Minibinder mutations against a phage tail fiber assembly protein

The target is a phage tail fiber assembly protein from Enterobacterales.

Target sequence: MSYFYSKATGGFYLESMKNEYEEWPADVVLVSDSDYEQLFSGQDKGEIITADANGYPILSDQPEPTHDELIAEAEAKRSELMLEATQTIATLQDALDLEMATDDEKSQLVEWKKYRVLVSRIDTADAPGISWPEYPG

Starting binder sequence: SIAYEFLRFARDFALKYEISPALRLAIINAYNVVNRYLRDGGKLSKYSEKAYKEVVKTLDKIEPYIPEEQREDYLKFKRMFKDFYKDATQ

This is the structural model for those sequences.
């Protein structure tokens, strides 16, 4: 494949689709298939594609989240874990109440209850340095 | 955030399937729009509108050719990118 990158637009272009674009940038540089795949893979690791001095695309570090964003992510995680624990505990309790619980399920019920207590006590203001309780499942 | 959720989904989608060259191109370009937005402190550049329109045009063009096994995740990818852009332009 013939891949091109434009520093001016910050985008990749495919030569086989040249007539499909509204405008083909004047500053495109040819990107080898090997480099294109490395750039694609690096985005999977959260790196950002930008141009070097010659307009050739390179990977760079992703900007760090703000403290408020880290708190929001921690709050979302705590809520997700609380919901999962609550739903799991409800099912395990139903099995126990109906005399259908296995010995393993009885043990899991205790561990999930301990886990839910610990998760409920997480202070998200401590993000990103939160020590999340070990998952019982 | 909508931006981080999109990046995670796009990464997972791109790894799950063998995707076409046109879809790969749309994904890398969409990903770069969102990464640049985050690098710039939650701001779109003047180039982002053109990049967004070109990605959506490519997605619309290839949509009839998306394999059935990929279609649900493809539609989610397209929807999440549009939702990101709508939110980012407010």
């Amino acid at each position: 494949m013939s891949y091109f990158y434009s520093k001016a637009t910050g985008g990749f272009y495919l030569e086989s689709m040249k007539n499909e674009y509204e405008e083909w940038p004047a500053d495109v540089v040819l990107v080898s298939d090997s480099d294109y795949e490395q750039l694609f893979s690096g985005q999977d690791k959260g790196e950002i594609i930008t141009a070097d001095a010659n307009g050739y695309p390179i990977l760079s570090d992703q900007p760090e989240p703000t403290h408020d964003e880290l708190i929001a992510e921690a709050e979302a995680k705590r809520s997700e874990l609380m919901l999962e624990a609550t739903q799991t505990i409800a099912t395990l309790q139903d099995a126990l109440d109906l005399e259908m619980a296995t010995d393993d399920e009885k043990s899991q019920l205790v561990e999930w209850k301990k886990y839910r207590v610990l998760v409920s006590r997480i202070d998200t203001a401590d993000a990103p340095g939160i020590s999340w309780p070990e998952y019982p499942g | 955030s909508i931006a981080y959720e999109f990046l995670r989904f796009a990464r997972d989608f791109a790894l799950k399937y063998e995707i076409s060259p046109a879809l790969r191109l749309a994904i890398i370009n969409a990903y770069n729009v969102v990464n640049r937005y985050l690098r710039d402190g939650g701001k779109l550049s003047k180039y982002s509108e053109k990049a967004y329109k070109e990605v959506v045009k490519t997605l619309d063009k290839i949509e009839p050719y998306i394999p059935e096994e990929q279609r649900e995740d493809y539609l989610k990818f397209k929807r999440m990118f549009k939702d990101f852009y709508k939110d980012a332009t407010q």

However reasonable they look, all structures and binding effects here are computed, not measured.

1. What happens when the starting binder takes Tyr4Glu in helix 1 and Arg36Glu in helix 2? Predicted affinity decreases, and the start remains the running best. Tyr4 only grazes a target stretch that includes Glu69 and Glu73, while Arg36 brushes target Tyr5 and Gly10. The mutant cannot be placed reliably, so its contacts are unknown. Added negative charge may be unwelcome on this acidic target.

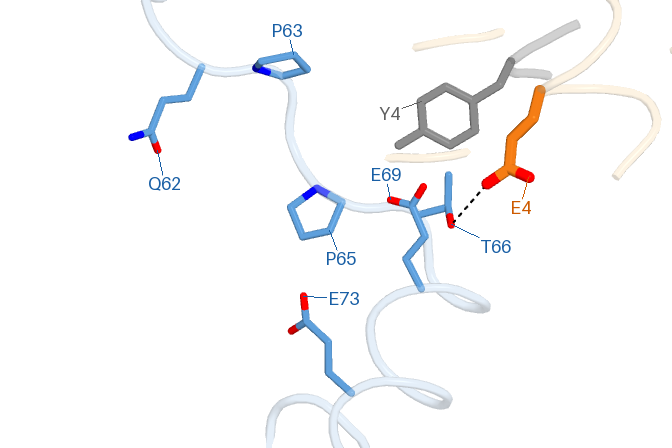
Binder Tyr4Glu with target Gln62, Pro65, Glu69 and Glu73; close-ups show the old side chain in gray, the new one in orange and target residues in blue. These views use one predicted model apiece and draw its polar contacts as dashes; the text follows the consensus of the predictions, so the two can differ.

2. How does the binder respond to Leu15Phe in helix 1 and Leu38Lys in helix 2? Predicted affinity is about the same, and neither mutation is kept. Leu15 hardly reaches target Asp44, whereas the larger Phe15 rests against both Asp44 and Phe40 of the target. Binder position 38 stays at the fringe, near target Gln62. The extra aromatic contact brings no evident gain in this pairing.

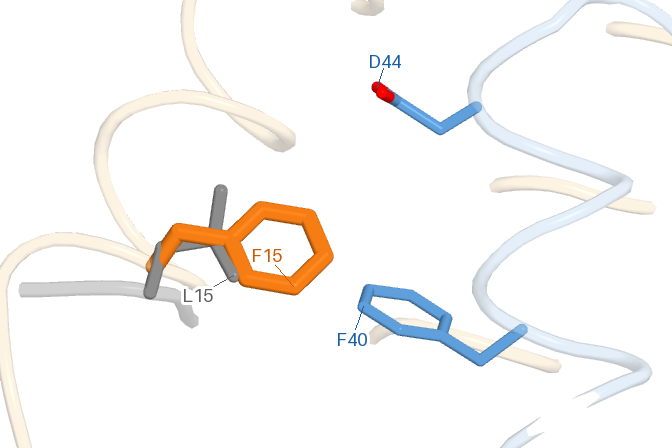
Binder Leu15Phe with target Phe40 and Asp44.

3. What about Leu15Tyr together with Ile28Asn in helix 2? There is little change in predicted affinity, so the start stays. Ile28 sits among target Phe12, Tyr36, Phe40, Gln43 and Ile49. The polar Asn28 keeps the three aromatic neighbors and a backbone hydrogen bond to Gln43, but loses Ile49. Binder Tyr15 makes only glancing contact, while binder Tyr31 newly meets target Phe40 and hydrogen-bonds to Asp44, which may offset the loss.

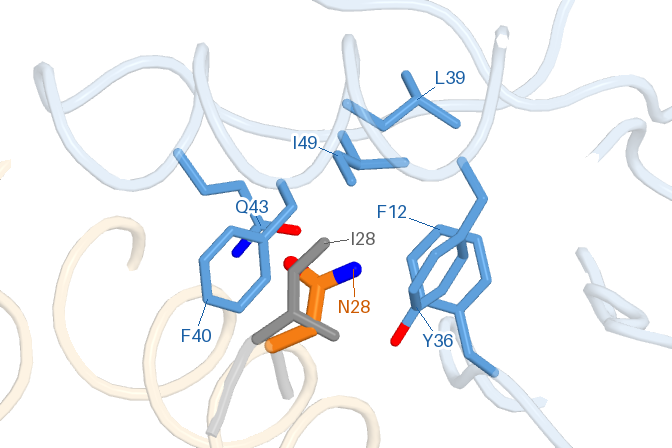
Binder Ile28Asn with target Phe12, Tyr36, Phe40, Gln43 and Ile49, the old binder overlaid on the new pose.

4. What do Tyr47Asp and Ala51Met, both in helix 3, do? Predicted affinity increases greatly, and this mutant becomes the running best. Asp47 lies against target Ala8 and Thr9, as the tyrosine does. Ala51 has no steady contact, but Met51 reaches target Gly11 and Tyr13, plausibly filling empty space with its long nonpolar chain. Elsewhere, binder Asn29 meets target Gly11, binder Glu54 meets target Tyr21, and binder Arg36 hydrogen-bonds to the backbone of target Ala8. The credit belongs to the pair.

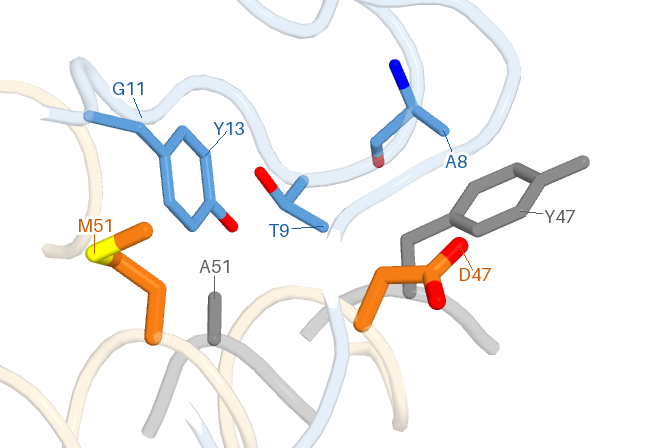
Binder Tyr47Asp and Ala51Met with target Ala8, Thr9, Gly11 and Tyr13.

5. What follows from Arg24Thr in helix 2 and Lys61Tyr in helix 3? A large decrease in predicted affinity rules this mutant out. Two salt bridges disappear, from Arg24 to target Glu37 and from Lys61 to target Glu20. Thr24 instead touches target Tyr36 and Phe40, and Tyr61 touches target Met17. Binder Arg36 and Lys57 also lose hydrogen bonds to the target backbone. Neutral contacts seem a poor substitute for these charge pairs.

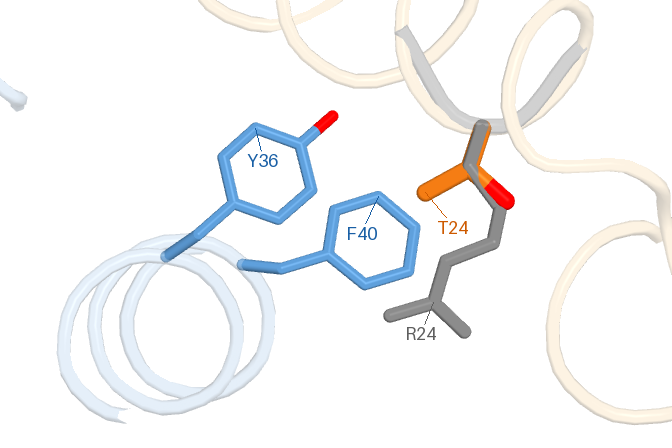
Binder Arg24Thr with target Tyr36 and Phe40, the old binder overlaid on the new pose.

6. How does helix 2 fare with Tyr31Phe and Arg36Trp? Predicted affinity decreases, and both are dropped. Phe31 still leans on target Gln43 but has no hydroxyl for hydrogen bonding. Arg36 bonds to the backbone of target Lys7 and Ala8; Trp36 stays beside target Gly10 and bonds to the Ile49 backbone instead. Binder Asp47 also loses target Thr9. A looser hold on this target loop may explain the result.

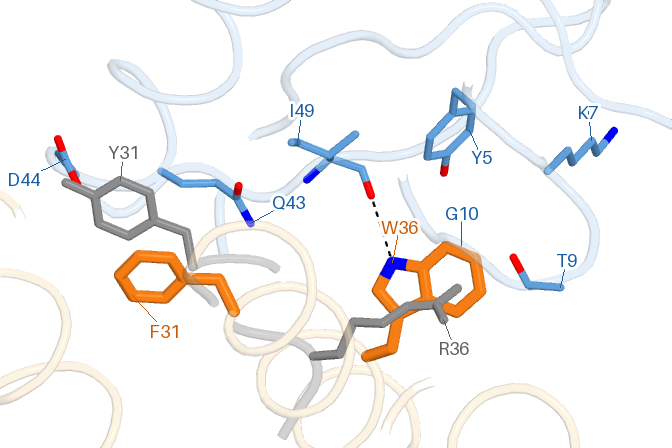
Binder Arg36Trp and Tyr31Phe with target Lys7, Gly10, Gln43, Asp44 and Ile49.

7. What is the effect of Tyr4Ile with Ile28Ala? The pair decreases predicted affinity and is set aside. Ile28 fits among target Phe12, Tyr36, Phe40 and Ile49, of which the small Ala28 reaches only Phe40. Binder Ile27 loses its own contact with that ring, while Ile4 settles against target Glu69. An underfilled hydrophobic patch is a likely cause, since the larger Asn28 in mutant 3 keeps more contact and is tolerated.

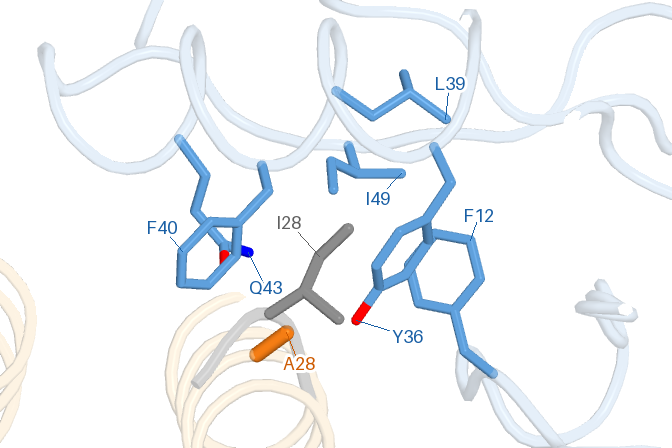
Binder Ile28Ala with target Phe12, Tyr36, Phe40 and Ile49.

8. Where do Ala14Ser in helix 1 and Ala22Leu in helix 2 lead? Predicted affinity increases, and both join the running best. Ala14 only skims target Phe40 and Asp44, whereas Ser14 hydrogen-bonds to Asp44, a hydroxyl being a natural partner for a carboxylate. Ala22 has no lasting contact, and Leu22 just reaches target Leu14 and Met17. The hydrogen bond is the clearer change, but the two contributions are not separated.

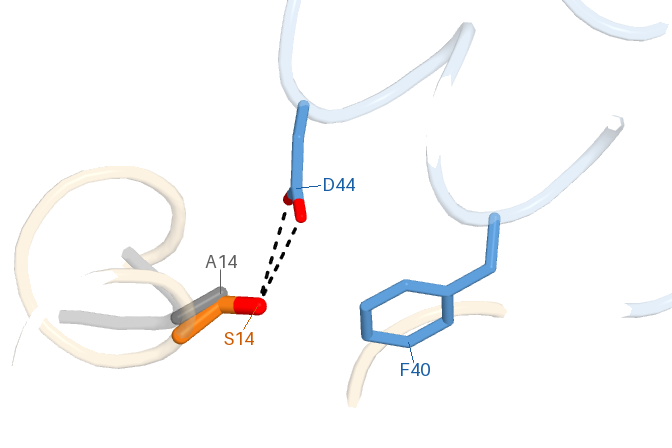
Binder Ala14Ser with target Phe40 and Asp44.

9. What if helix 2 takes Arg24Leu and Asn29Leu? Predicted affinity decreases sharply, leaving the running best as it is. Leucine side chains can form neither the salt bridge from Arg24 to target Glu37 nor the hydrogen bond from Asn29 to the backbone of target Phe12. The binder adopts a different pose, with Leu24 on target Met1 and Leu14, and Leu29 on target Tyr21. This suggests that the polar contacts help position the helix.

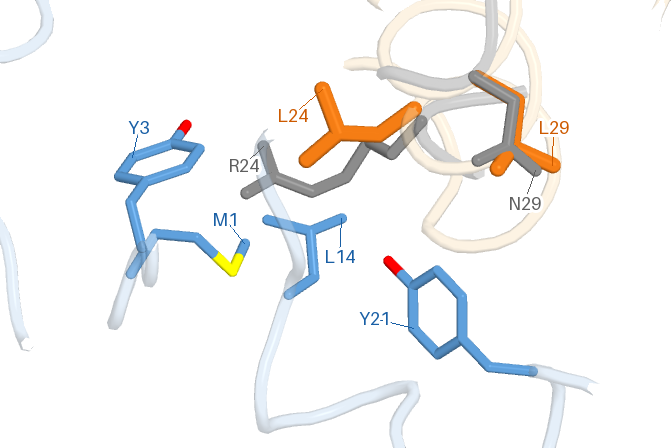
Binder Arg24Leu and Asn29Leu with target Met1, Tyr3, Leu14 and Tyr21, the old binder overlaid on the new pose.

10. How does a mutant with Arg24Tyr and Leu38Val compare? Its predicted affinity decreases, and it is not kept. Tyr24 preserves the contact with target Phe40 but gives up the salt bridge to Glu37. Leu38 has no steady partner, and Val38 scarcely reaches target Glu69. The lost charge pair is therefore the likelier cause.

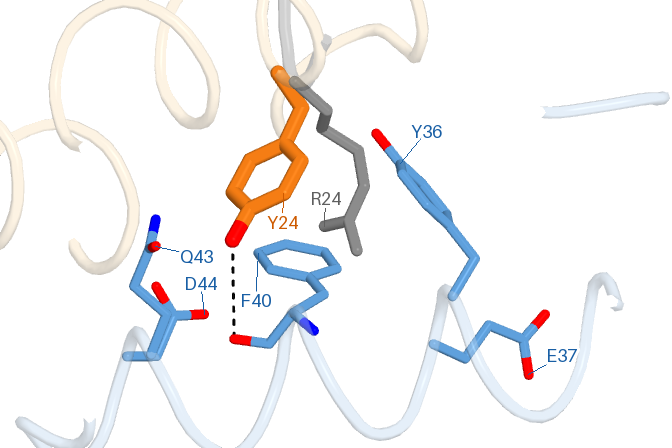
Binder Arg24Tyr with target Tyr36, Glu37 and Phe40.

11. What comes of Asn29Gly in helix 2 and Lys57Arg in helix 3? The result is a decrease in predicted affinity, so the running best stands. Asn29 lies against target Gly11 and Phe12 and bonds to the latter's backbone. Glycine keeps none of this and may also destabilize the helix. Arg57 retains the charge of Lys57 but loses its hydrogen bond to the backbone of target Glu20. Either loss could matter.

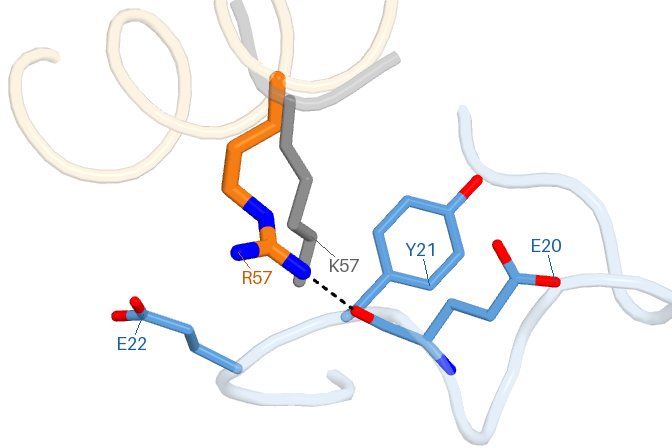
Binder Lys57Arg with target Glu20, Tyr21 and Glu22.

12. What happens with Arg24Lys and Arg39Trp in helix 2? Predicted affinity holds roughly steady, and the mutant is not adopted. Lys24 reproduces both the salt bridge to target Glu37 and the contact with Phe40, suggesting that either long, positive side chain serves. Arg39 is only loosely near target Ile48, while Trp39 rests on target Ile48 and Pro63, without apparent net benefit.

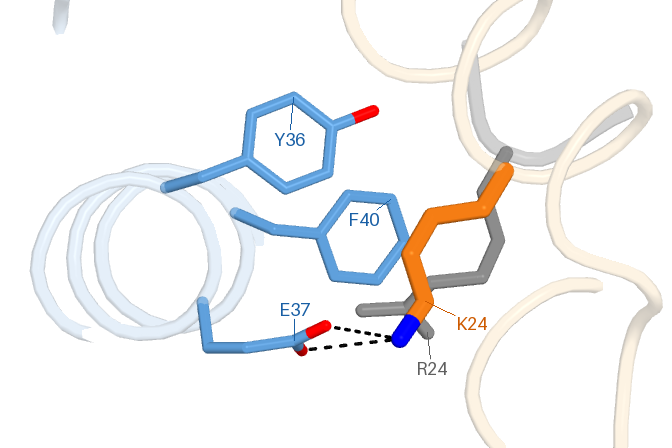
Binder Arg24Lys with target Tyr36, Glu37 and Phe40.

13. How do Arg11Asn in helix 1 and Glu54His in helix 3 affect the design? They decrease predicted affinity greatly and are discarded. Asn11 still touches target Asp44 and His54 still touches target Tyr21, but the hydrogen bonds from Arg11 to the Asp44 backbone and from Glu54 to the target's Glu22 backbone are gone. Binder Lys57 also loses its bond to the backbone of target Glu20. Simple contact apparently cannot replace these hydrogen bonds.

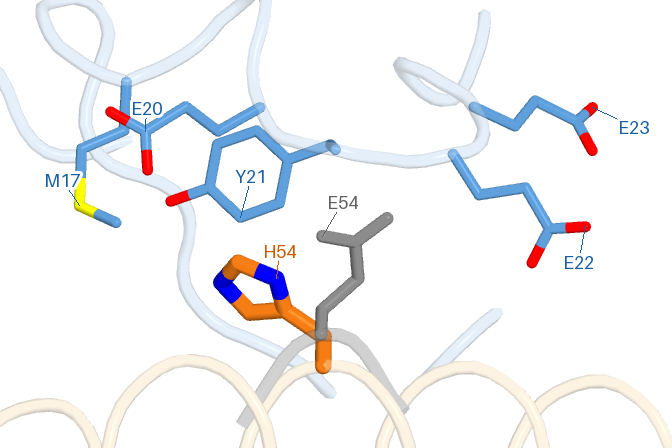
Binder Glu54His with target Glu20, Tyr21, Glu22 and Glu23.

14. What do Leu38Thr and Met51Leu bring? Predicted affinity hardly moves, and the running best is retained. Neither residue at binder position 38 has a steady target contact. Met51 covers target Gly11 and Tyr13, while Leu51 covers Thr9 and Gly11, so this site seems to accept more than one sizeable nonpolar side chain.

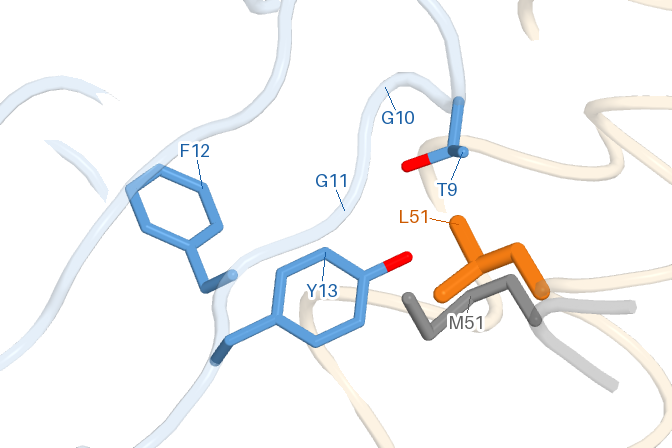
Binder Met51Leu with target Thr9, Gly11 and Tyr13.

15. What about Leu15Met in helix 1 with Pro21Ile in helix 2? Predicted affinity is essentially unchanged, and neither is carried forward. Met15 meets target Asp44 as Leu15 now does, and Ile21 takes the proline's place against target Met1. Exchanging nonpolar side chains while keeping their partners fits the level result.

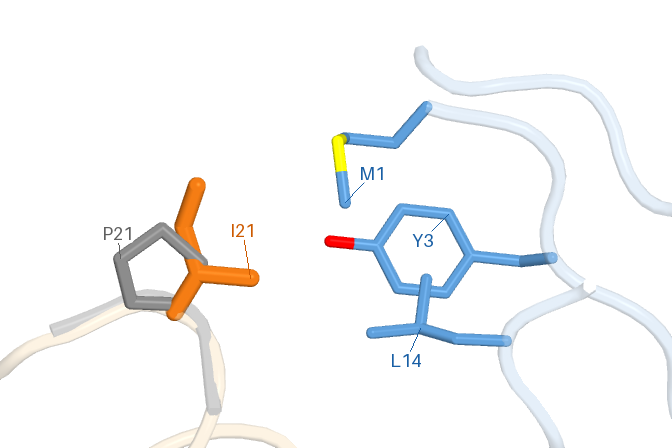
Binder Pro21Ile with target Met1, Tyr3 and Leu14.

16. What happens when Arg24Lys is paired with Tyr31Arg in helix 2? Predicted affinity increases, making this mutant the running best. Lys24 again holds target Glu37 and Phe40. Tyr31 touches target Gln43 and hydrogen-bonds to Asp44; Arg31 keeps the Gln43 contact, adds a hydrogen bond to it and forms a salt bridge with Asp44. Binder Ser14 also gains target Phe40, and binder Ile28 gains target Leu39. Because mutant 12 carries Lys24 without a gain, Arg31 is the likelier contributor, though it is never tried alone.

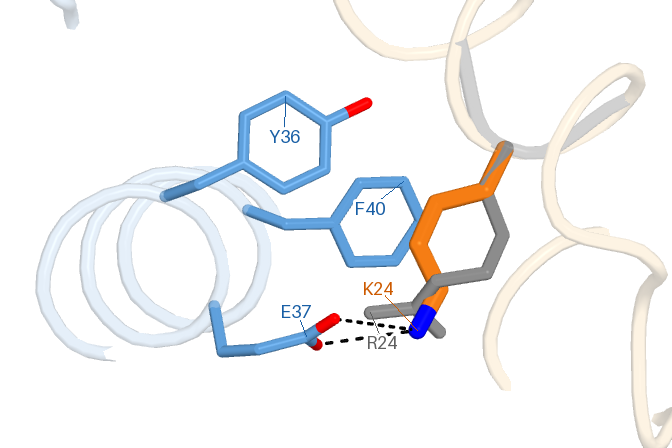
Binder Arg24Lys with target Tyr36, Glu37 and Phe40.

Mutant 16 is the best overall, carrying Ala14Ser, Ala22Leu, Arg24Lys, Tyr31Arg, Tyr47Asp and Ala51Met. Its predicted affinity is far above that of the start, and its interface is modelled with confidence.

Final binder sequence: SIAYEFLRFARDFSLKYEISPLLKLAIINARNVVNRYLRDGGKLSKDSEKMYKEVVKTLDKIEPYIPEEQREDYLKFKRMFKDFYKDATQ

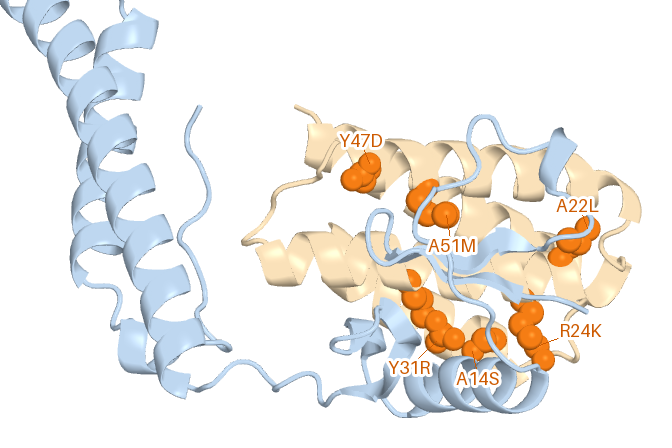
The final complex, with the target in pale blue, the binder in pale orange and side chains that differ from the start as orange spheres.

Against this target, the predictions favor a hydrophobic center surrounded by charge pairs and hydrogen bonds. On binder helix 2, Leu25, Ile27 and Ile28 cover the patch around target Phe12 and Phe40, and position 28 appears to need enough bulk to reach across it. Long, positive side chains suit the target's acids: lysine or arginine at binder position 24 for Glu37, arginine at 31 for Asp44, and lysines at 50 and 61 for Glu23 and Glu20.

The favored designs also bond to the target backbone through binder Arg11, Asn29, Asn32, Arg36, Glu54 and Lys57. They have a small hydrogen-bond donor at binder position 14, introduced with Leu22, and methionine or leucine at 51, accompanied by Asp47. Binder positions 15, 21, 38 and 39 look more permissive.

The predictions disfavor mutants that remove the positive charge at binder position 24, shrink 28 to alanine, put glutamates at 4 and 36, or give up the hydrogen bonds to the target backbone. Since every mutant combines two mutations, these preferences are inferences, and the best supported is a long, positive side chain at binder position 24, facing target Glu37.